Researcher: The target is bacterial 7,8-dihydroneopterin aldolase: MVTGVDHIEIFGISGRGYHGVLESERVAGQDFSVDLILGVDRAGSRDSLADTVDYSVVAERAHAVLTGEPVDLIETVAERIVDACRDLPGISFMEVAVHKPEAPIAVPFRDVIVRIRREFR

The starting antibody Fv, numbered sequentially along each chain, is: VH: EVQLVQSGAEVKKPGSSVKVSCKASGGIFINYWYSWVRQAPGQGLEWMGGIILLYDKTNYAQKFQGRVTITADESTSTAYMELSSLRSEDTAVYYCARYDLFTVNVGPSWGQGTLVTVSS VL: NFMLTQPHSVSESPGKTVTISCTRSSGRIEYYMVYWYQQRPGSAPTTVIYRHDKRASGVPDRFSGSIDSSSNSASLTISGLKTEDEADYYCQSYGKKGGIIVFGGGTKLTVL

A model of the two together, with the target as the first chain:
Amino acid sequence: MVTGVDHIEIFGISGRGYHGVLESERVAGQDFSVDLILGVDRAGSRDSLADTVDYSVVAERAHAVLTGEPVDLIETVAERIVDACRDLPGISFMEVAVHKPEAPIAVPFRDVIVRIRREFR
Amino acid sequence: EVQLVQSGAEVKKPGSSVKVSCKASGGIFINYWYSWVRQAPGQGLEWMGGIILLYDKTNYAQKFQGRVTITADESTSTAYMELSSLRSEDTAVYYCARYDLFTVNVGPSWGQGTLVTVSS
Amino acid sequence: NFMLTQPHSVSESPGKTVTISCTRSSGRIEYYMVYWYQQRPGSAPTTVIYRHDKRASGVPDRFSGSIDSSSNSASLTISGLKTEDEADYYCQSYGKKGGIIVFGGGTKLTVL
Repeated sequence: MVTGVDHIEIFGISGRGYHGVLESERVAGQDFSVDLILGVDRAGSRDSLADTVDYSVVAERAHAVLTGEPVDLIETVAERIVDACRDLPGISFMEVAVHKPEAPIAVPFRDVIVRIRREFR
Repeated sequence: EVQLVQSGAEVKKPGSSVKVSCKASGGIFINYWYSWVRQAPGQGLEWMGGIILLYDKTNYAQKFQGRVTITADESTSTAYMELSSLRSEDTAVYYCARYDLFTVNVGPSWGQGTLVTVSS
Repeated sequence: NFMLTQPHSVSESPGKTVTISCTRSSGRIEYYMVYWYQQRPGSAPTTVIYRHDKRASGVPDRFSGSIDSSSNSASLTISGLKTEDEADYYCQSYGKKGGIIVFGGGTKLTVL
């Protein structure tokens, strides 16, 4: 059986975090953002909150992780966001993109992004 | 070799203020953040606050908020700590320490300390 | 706010090994850089360990730092104790919001 996979996208969840390996990052912090793509399980479409993903809860949990306890790698931030949302009903997969545009890199750049995708089963 | 040299000992009356200096040498001054720590006689180390001049950020320990002012002057490579409304309990050795903001292979270094005595 | 708890004193014979603990009251210790300082009487502190387990320049190999996530503690271990190791030892870490430093209460090491 093949089902179409609708998804919900939440862009630009942002906040101040202290993630990184450098003293400057741990003391001063920097601005991060997160983009999410949520795969939606659907058996039949109805106009009901009971039949859809609560994306406000997903956004709140992602923001709490992003602004929470610091870690060395933004890959770890991405994994924690997945873990924080894994128990929520109705999500078939989660794609997380963590943005670190102020990363202390000596060359000009626009952004550093870590993107992961995890299946929920 | 000493990288942080602090101003000399001071004797102060209650109610006055003291300003301790910490002159840095070696490295680029703004690539470090500077912390102030005191130690009363027979007591442990107590953090007072610190400054990151590069990011224009100053943080204070709650206990000293409102009485302590921490500043820095890049042109003289000097950090300062000023404590106001002095009491006898403020008698302590005052230390500065600096932390490299950008290198993971260098630990913090400490100044020699400045004794401040508050007595009538 | 959080606290770093150290034993008040420890003692051990020359040549033996001692471990000084530093327990964090809230937040996971592995996520907040831990520093260890040695202070001899009448002297300024000097850095022994930075960033959990890295020895500062000039510190002998017999000094080591470690983290134990299960007890939420850091440890300073000194092997091959020498009489010159007799000093006060302080741990230090950061709060969740950066730029806030907390010191442990300090541990007096006596080498008998």

Modeller: Every structure and outcome here is a computed prediction rather than an experimental measurement.

Researcher: The first trial is VH W33→F + VH Y99→W. The original tryptophan rests against target V27 and the tyrosine against target E23, both helical residues. Does the pair weaken or strengthen the grip?

Modeller: It weakens the predicted grip greatly, and no reliable pose emerges. One ring shrinks while the other grows, which may spoil the fit against the helix, but either mutation could be responsible. The start remains the working design.

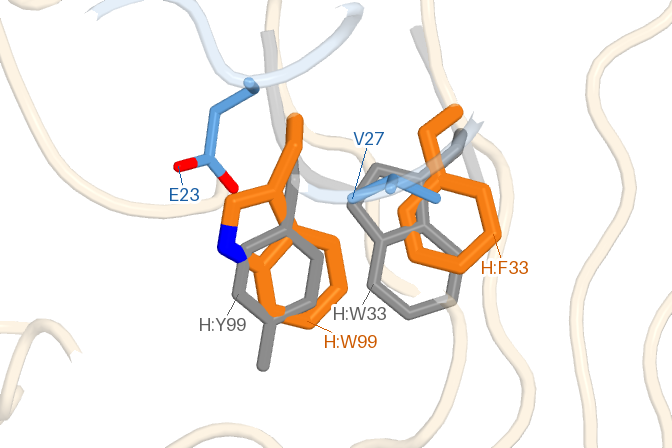
VH W33→F + VH Y99→W beside target E23 and V27, with old side chains gray, new ones orange and target residues blue. Dashes in these pictures mark polar contacts in a single prediction; the description keeps to bonds found in a majority of the models.

Researcher: VH W33→N + VL G99→L replaces the same tryptophan, along with a glycine that grazes target R26 and V27. How does this variant bind compared with the working design?

Modeller: It is predicted to bind far more weakly, with no trustworthy placement. A small, polar asparagine would probably cover the valine poorly, though the leucine may contribute too.

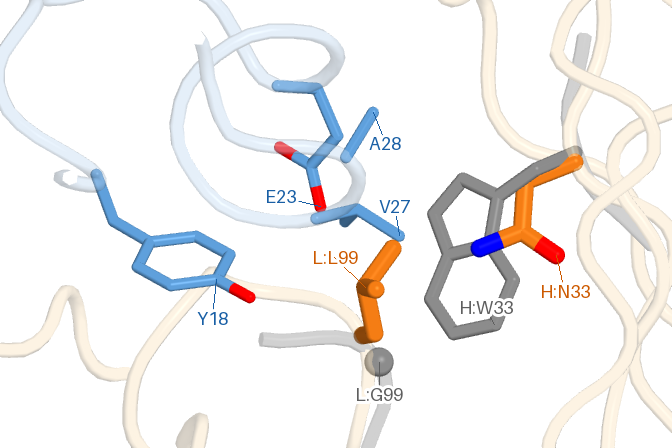
VH W33→N + VL G99→L, laid onto the earlier design's pose, with target Y18, E23, V27 and A28.

Researcher: VL M33 lies against target R26, and VL G98 brushes target Y18, R26 and V27. What happens to affinity with VL M33→D + VL G98→K?

Modeller: Predicted affinity falls steeply, and the pose becomes uncertain. Aspartate might seem a natural partner for arginine, but it gives up methionine's nonpolar surface, while lysine may crowd the CDR-L3 loop.

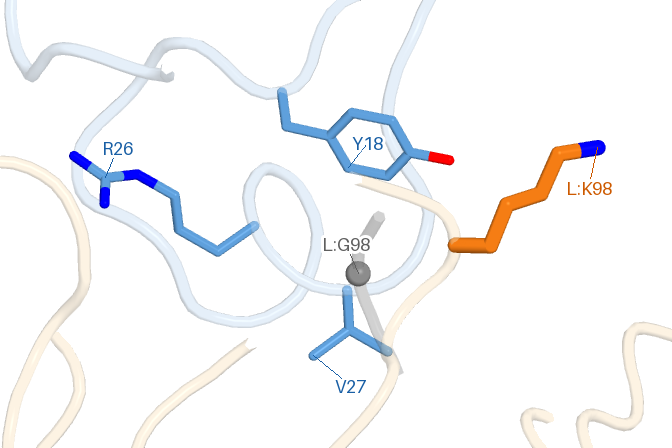
VL G98→K with target Y18, R26 and V27.

Researcher: VH W33→Y + VL Y31→I again changes the ring on target V27. VL Y31 packs against target E69, V71 and R80, hydrogen-bonds to that arginine, and bonds to target R26 through its backbone. Would this variant bind less well?

Modeller: Yes, far less well in the prediction, and without a dependable pose. Isoleucine lacks tyrosine's ring and hydroxyl. All three replacements of VH W33 fare badly, suggesting the tryptophan matters, although each comes with a second mutation.

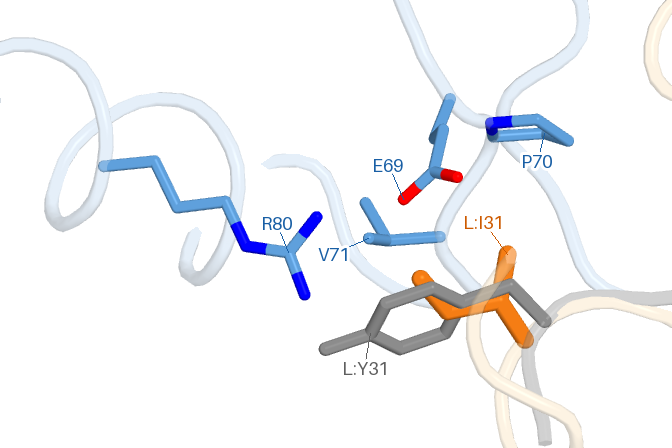
VL Y31→I with target E69, P70, V71 and R80.

Researcher: VL M33→F + VL K97→D changes the methionine on target R26 and a lysine that just reaches target Y18. Does it strengthen the hold?

Modeller: Yes, it strengthens predicted binding, and this becomes the working design. VL F33 still lies against target R26, and the backbone of VL D97 hydrogen-bonds to target Y18. An aromatic face suits arginine's flat, charged end, so either contact could explain the gain.

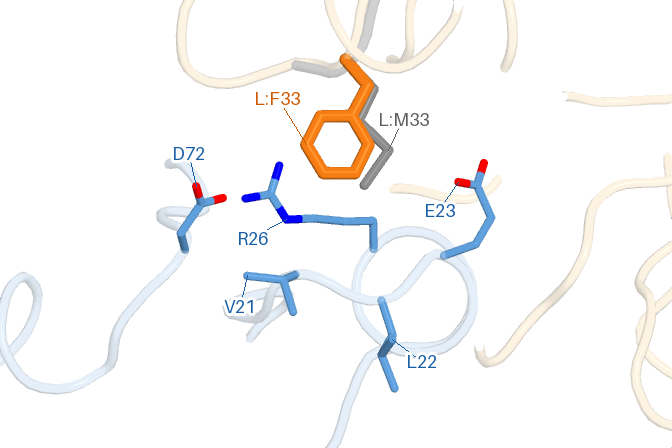
VL M33→F with target V21, L22, E23, R26 and D72.

Researcher: Should VH G107→P + VL D97→R go into affinity maturation? The glycine has no lasting target contact, and the aspartate makes that bond to target Y18.

Modeller: It is optional: predicted binding seems unaffected, so neither mutation is kept. VL R97 only skims target Y18, while VL G99 gains a backbone-to-backbone hydrogen bond with target V27. The loss and gain may offset each other.

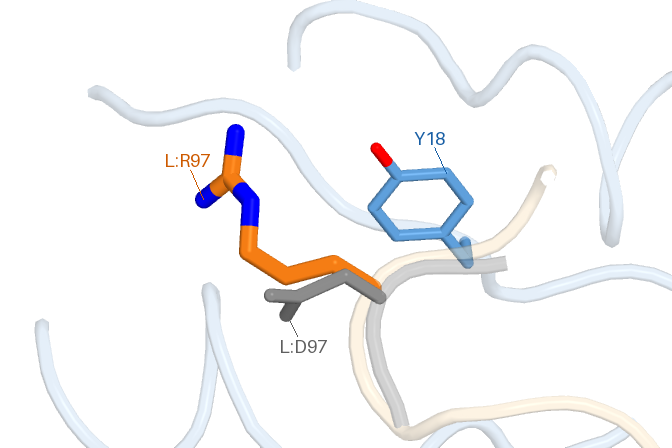
VL D97→R with target Y18.

Researcher: VL G27 lightly touches target E69, and VL R51 hydrogen-bonds to the backbone of target V21. Does VL G27→D + VL R51→G loosen or tighten the grip?

Modeller: It loosens the modelled grip severely, leaving no credible pose. Glycine cannot replace the arginine's hydrogen bond, and the new aspartate may be repelled by the nearby glutamate.

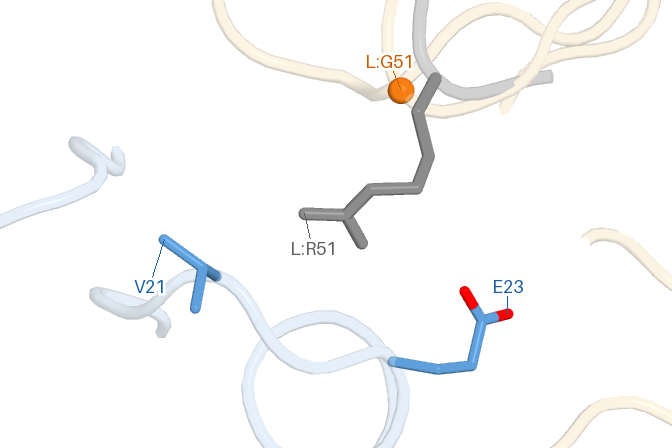
VL R51→G with target V21 and E23.

Researcher: VH Y99→F + VL Y35→S changes two tyrosines at target E23, the first packing against it and the second hydrogen-bonding to it. How does binding compare?

Modeller: It is computed to be much weaker, and the complex cannot be placed reliably. Serine keeps a hydroxyl but is probably too short to reach the glutamate, whereas phenylalanine keeps the ring and loses the hydroxyl. Their effects cannot be separated here.

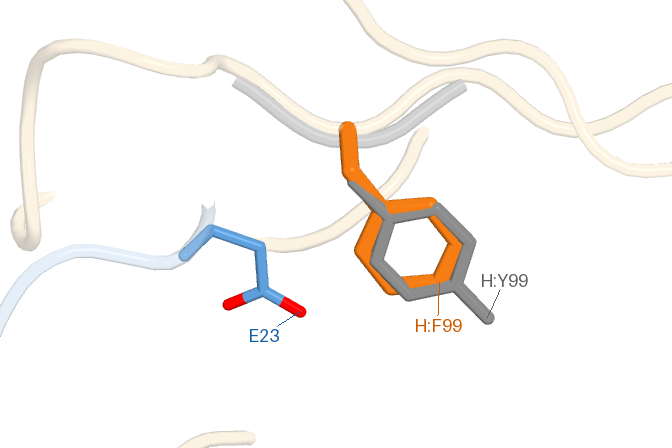
VH Y99→F, laid onto the earlier design's pose, with target E23.

Researcher: VH K57 hydrogen-bonds to the backbone of target A28. VL Y94 hydrogen-bonds to target E23 and packs against it and target V27. What does VH K57→M + VL Y94→Q do to affinity?

Modeller: Predicted affinity holds steady, and the working design stays. VH M57 settles against target V27 and A28, while VL Q94 bonds to the backbone of target R26. The new contacts plausibly compensate for the old.

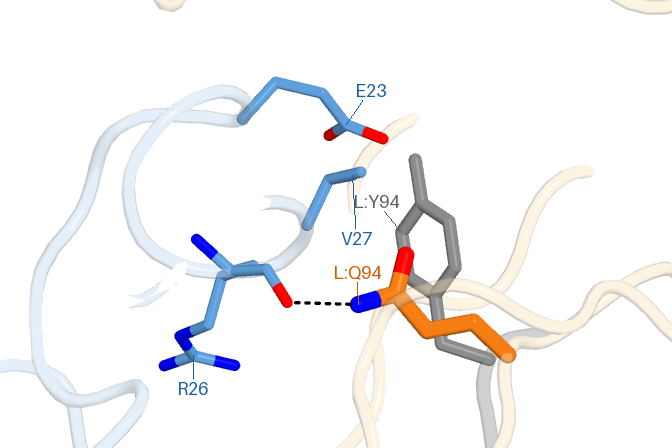
VL Y94→Q with target E23, R26 and V27.

Researcher: Would VL G98→Q + VL G99→L bind less well? Both glycines graze target R26 and V27, and the first also brushes target Y18.

Modeller: Yes, it is expected to bind far less well, and no clear pose remains. Glycines permit tight turns and close backbone approach, so adding two side chains may distort this loop.

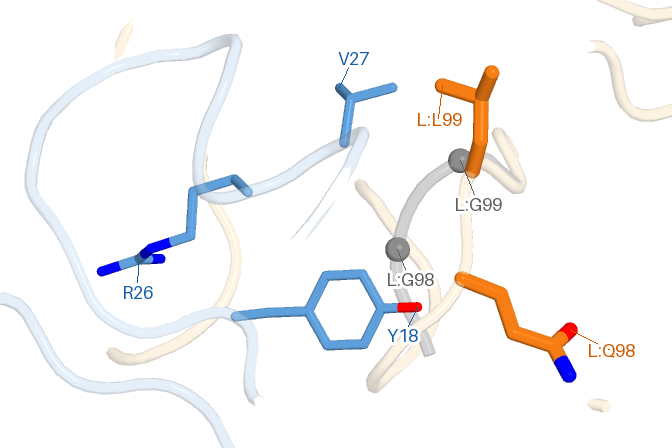
VL G98→Q + VL G99→L, laid onto the earlier design's pose, with target Y18, R26 and V27.

Researcher: In VH G107→P + VL H52→K, neither original residue touches the target consistently. Does the pair strengthen the hold?

Modeller: Yes, predicted binding strengthens, and both mutations join the working design. Neither new residue makes a steady contact, but VL F33 now also packs against target E23, and VL D97 against target Y18. The effect may be indirect, through loop shape; the contacts do not establish a cause.

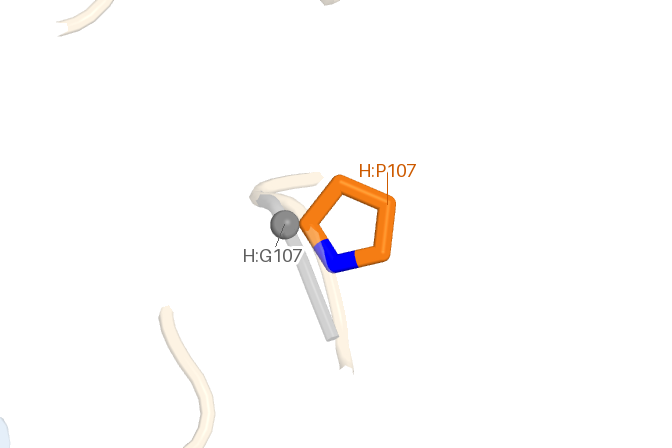
VH G107→P, with no target residue close enough to be drawn.

Researcher: Should VH K57→M + VH T103→D go into affinity maturation? The lysine rests on target A28 and bonds to its backbone, and the threonine just reaches target L22.

Modeller: Yes, the pair seems to boost predicted binding and is carried forward. VH M57 keeps the packing without the hydrogen bond, and VH D103 has no stable contact. Methionine suits a nonpolar alanine, but its earlier pairing made no difference, and these contacts do not clearly explain the gain.

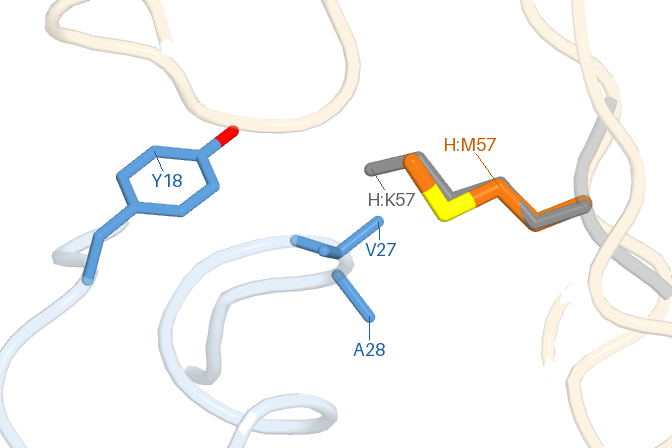
VH K57→M with target Y18, V27 and A28.

Researcher: VH L101 bonds through its backbone to target E23 and S24 and leans on the serine. VL F33 lies against target E23 and R26. How does VH L101→F + VL F33→H compare with the working design?

Modeller: It is predicted to bind far more weakly. VH F101 keeps the backbone-to-backbone bonds and adds packing against target E23 and V27, but loses a further bond to target S24. VL H33 trades its packing for a hydrogen bond to target E23. Uncovering target R26 may be costly, or the larger VH side chain may fit awkwardly.

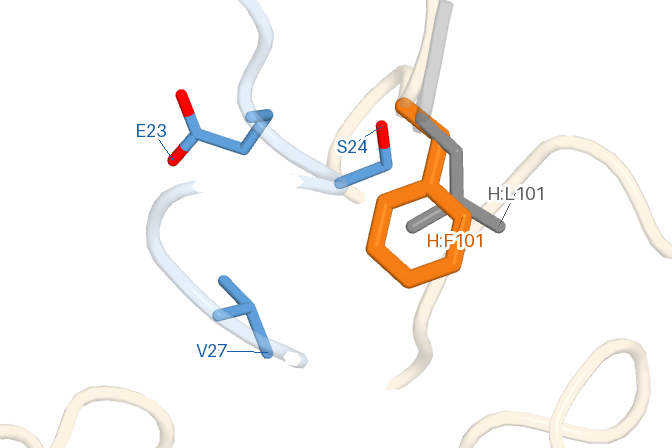
VH L101→F with target E23, S24 and V27.

Researcher: VH Y99 sits against target E23. VL K96 bonds to the backbone of target T67 and lies along target G68 and E69. What happens to affinity with VH Y99→V + VL K96→D?

Modeller: Computed affinity falls sharply. VH V99 still meets target E23, but VL D96 merely brushes target Y18. VL Y32 also loses target E69, and VL Y94 loses target V27, though VH Y55 and VH L101 gain packing on the helix. A short acidic side chain near target E69 may unsettle the VL side of the interface.

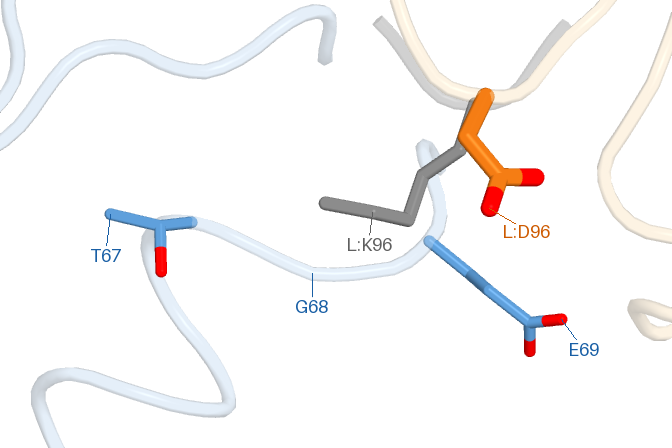
VL K96→D with target T67, G68 and E69.

Researcher: VL Y31 now packs against target E69, P70 and R80, still bonding to target R26 and R80. VL G99 shares a backbone bond with target V27. Would VL Y31→T + VL G99→M bind less well?

Modeller: Yes, less well by prediction. VL T31 keeps the bond to target R26 and adds one to the backbone of target P70, but the ring's packing and the bond to target R80 disappear. VL M99 keeps its backbone bond and packs against target V27, while VL K96 and VL D97 lose their hydrogen bonds. Either the missing ring or a shifted CDR-L3 could be responsible.

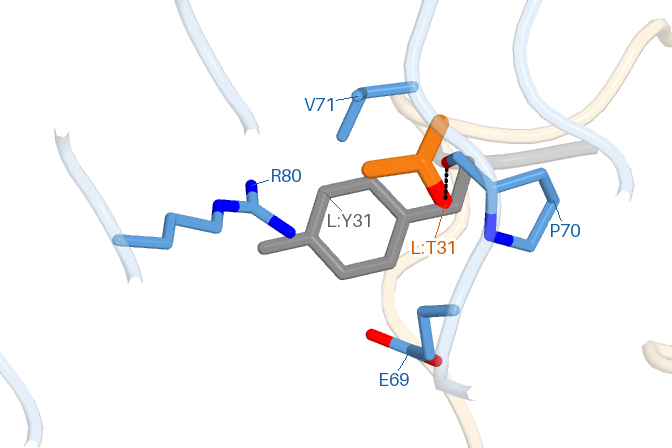
VL Y31→T with target E69, P70, V71 and R80.

Researcher: VH M57 touches target A28, and VL D97 has packing and a backbone bond with target Y18. Does VH M57→L + VL D97→N weaken or strengthen the grip?

Modeller: Neither; the predicted grip is essentially unchanged, and the working design stays. Both replacements preserve those contacts, although VL K96 loses its bond to target T67. Leucine is similarly nonpolar, and a backbone bond needs no side-chain charge, which probably explains the tolerance.

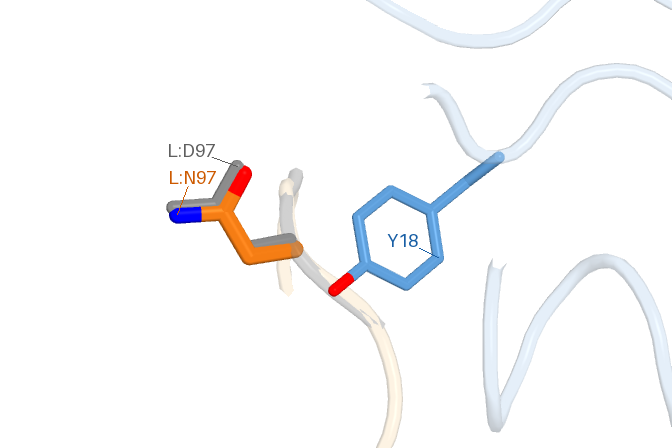
VL D97→N with target Y18.

Researcher: VL K96→P + VL D97→K replaces the lysine along target T67, G68 and E69 and the aspartate on target Y18. How does this variant bind?

Modeller: It is predicted to bind about as the working design does, so it is not adopted. Both new residues only graze target Y18, while VL R51 gains a salt bridge with target E23 that may compensate. The lysine's contacts therefore appear dispensable in this setting.

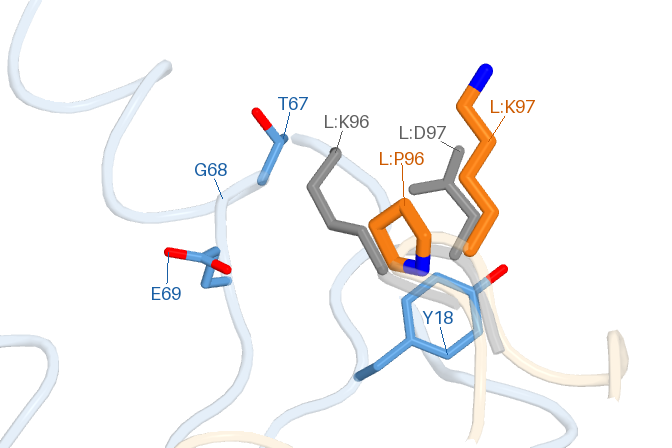
VL K96→P + VL D97→K with target Y18, T67, G68 and E69.

Researcher: Which design ranks best overall?

Modeller: The one carrying VH K57→M + VH T103→D + VH G107→P + VL M33→F + VL H52→K + VL K97→D. It is predicted to bind far better than the start, with moderate confidence in its interface.

Its sequence is: VH: EVQLVQSGAEVKKPGSSVKVSCKASGGIFINYWYSWVRQAPGQGLEWMGGIILLYDMTNYAQKFQGRVTITADESTSTAYMELSSLRSEDTAVYYCARYDLFDVNVPPSWGQGTLVTVSS VL: NFMLTQPHSVSESPGKTVTISCTRSSGRIEYYFVYWYQQRPGSAPTTVIYRKDKRASGVPDRFSGSIDSSSNSASLTISGLKTEDEADYYCQSYGKDGGIIVFGGGTKLTVL

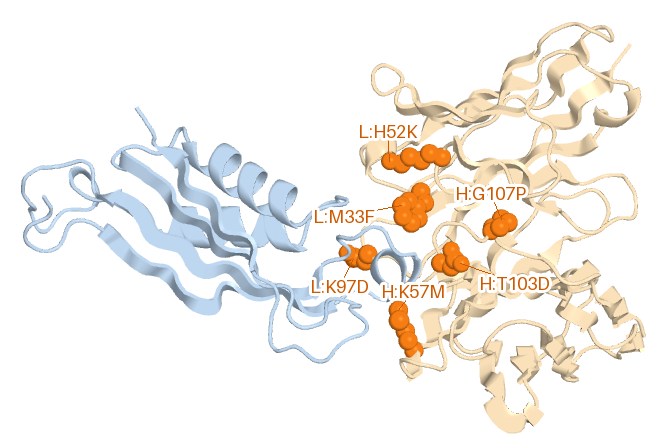
The whole final complex, with the target pale blue, the binder pale orange and side chains that differ from the start as orange spheres.

Researcher: What does this target want from a binder?

Modeller: The predictions favor aromatic and nonpolar cover for the helix: VH W33 and VH I52 on target V27, VH Y55 and methionine or leucine at VH 57 on target A28, and VL F33 on target E23 and R26. VH L101 and VH F102 cover target S24, with the leucine's backbone bonding to the helix. Target E23 also takes packing from VH Y99 and hydrogen bonds from VL Y35 and VL Y94, though the last appears replaceable.

Around the helix, they favor side chains with reach and hydrogen-bond donors: VL Y31 and VL Y32 over target E69 and P70, the former also meeting target R80, and VL R51 at the backbone of target V21. VL 97 tolerates several side chains.

They argue against shrinking VH W33, VL Y31, VL Y35 or VL R51, replacing VH Y99, making VL 33 polar or VL 96 acidic, and adding bulk at VL G98 and VL G99. Because every trial changes two residues, each of these preferences is an inference from paired mutations.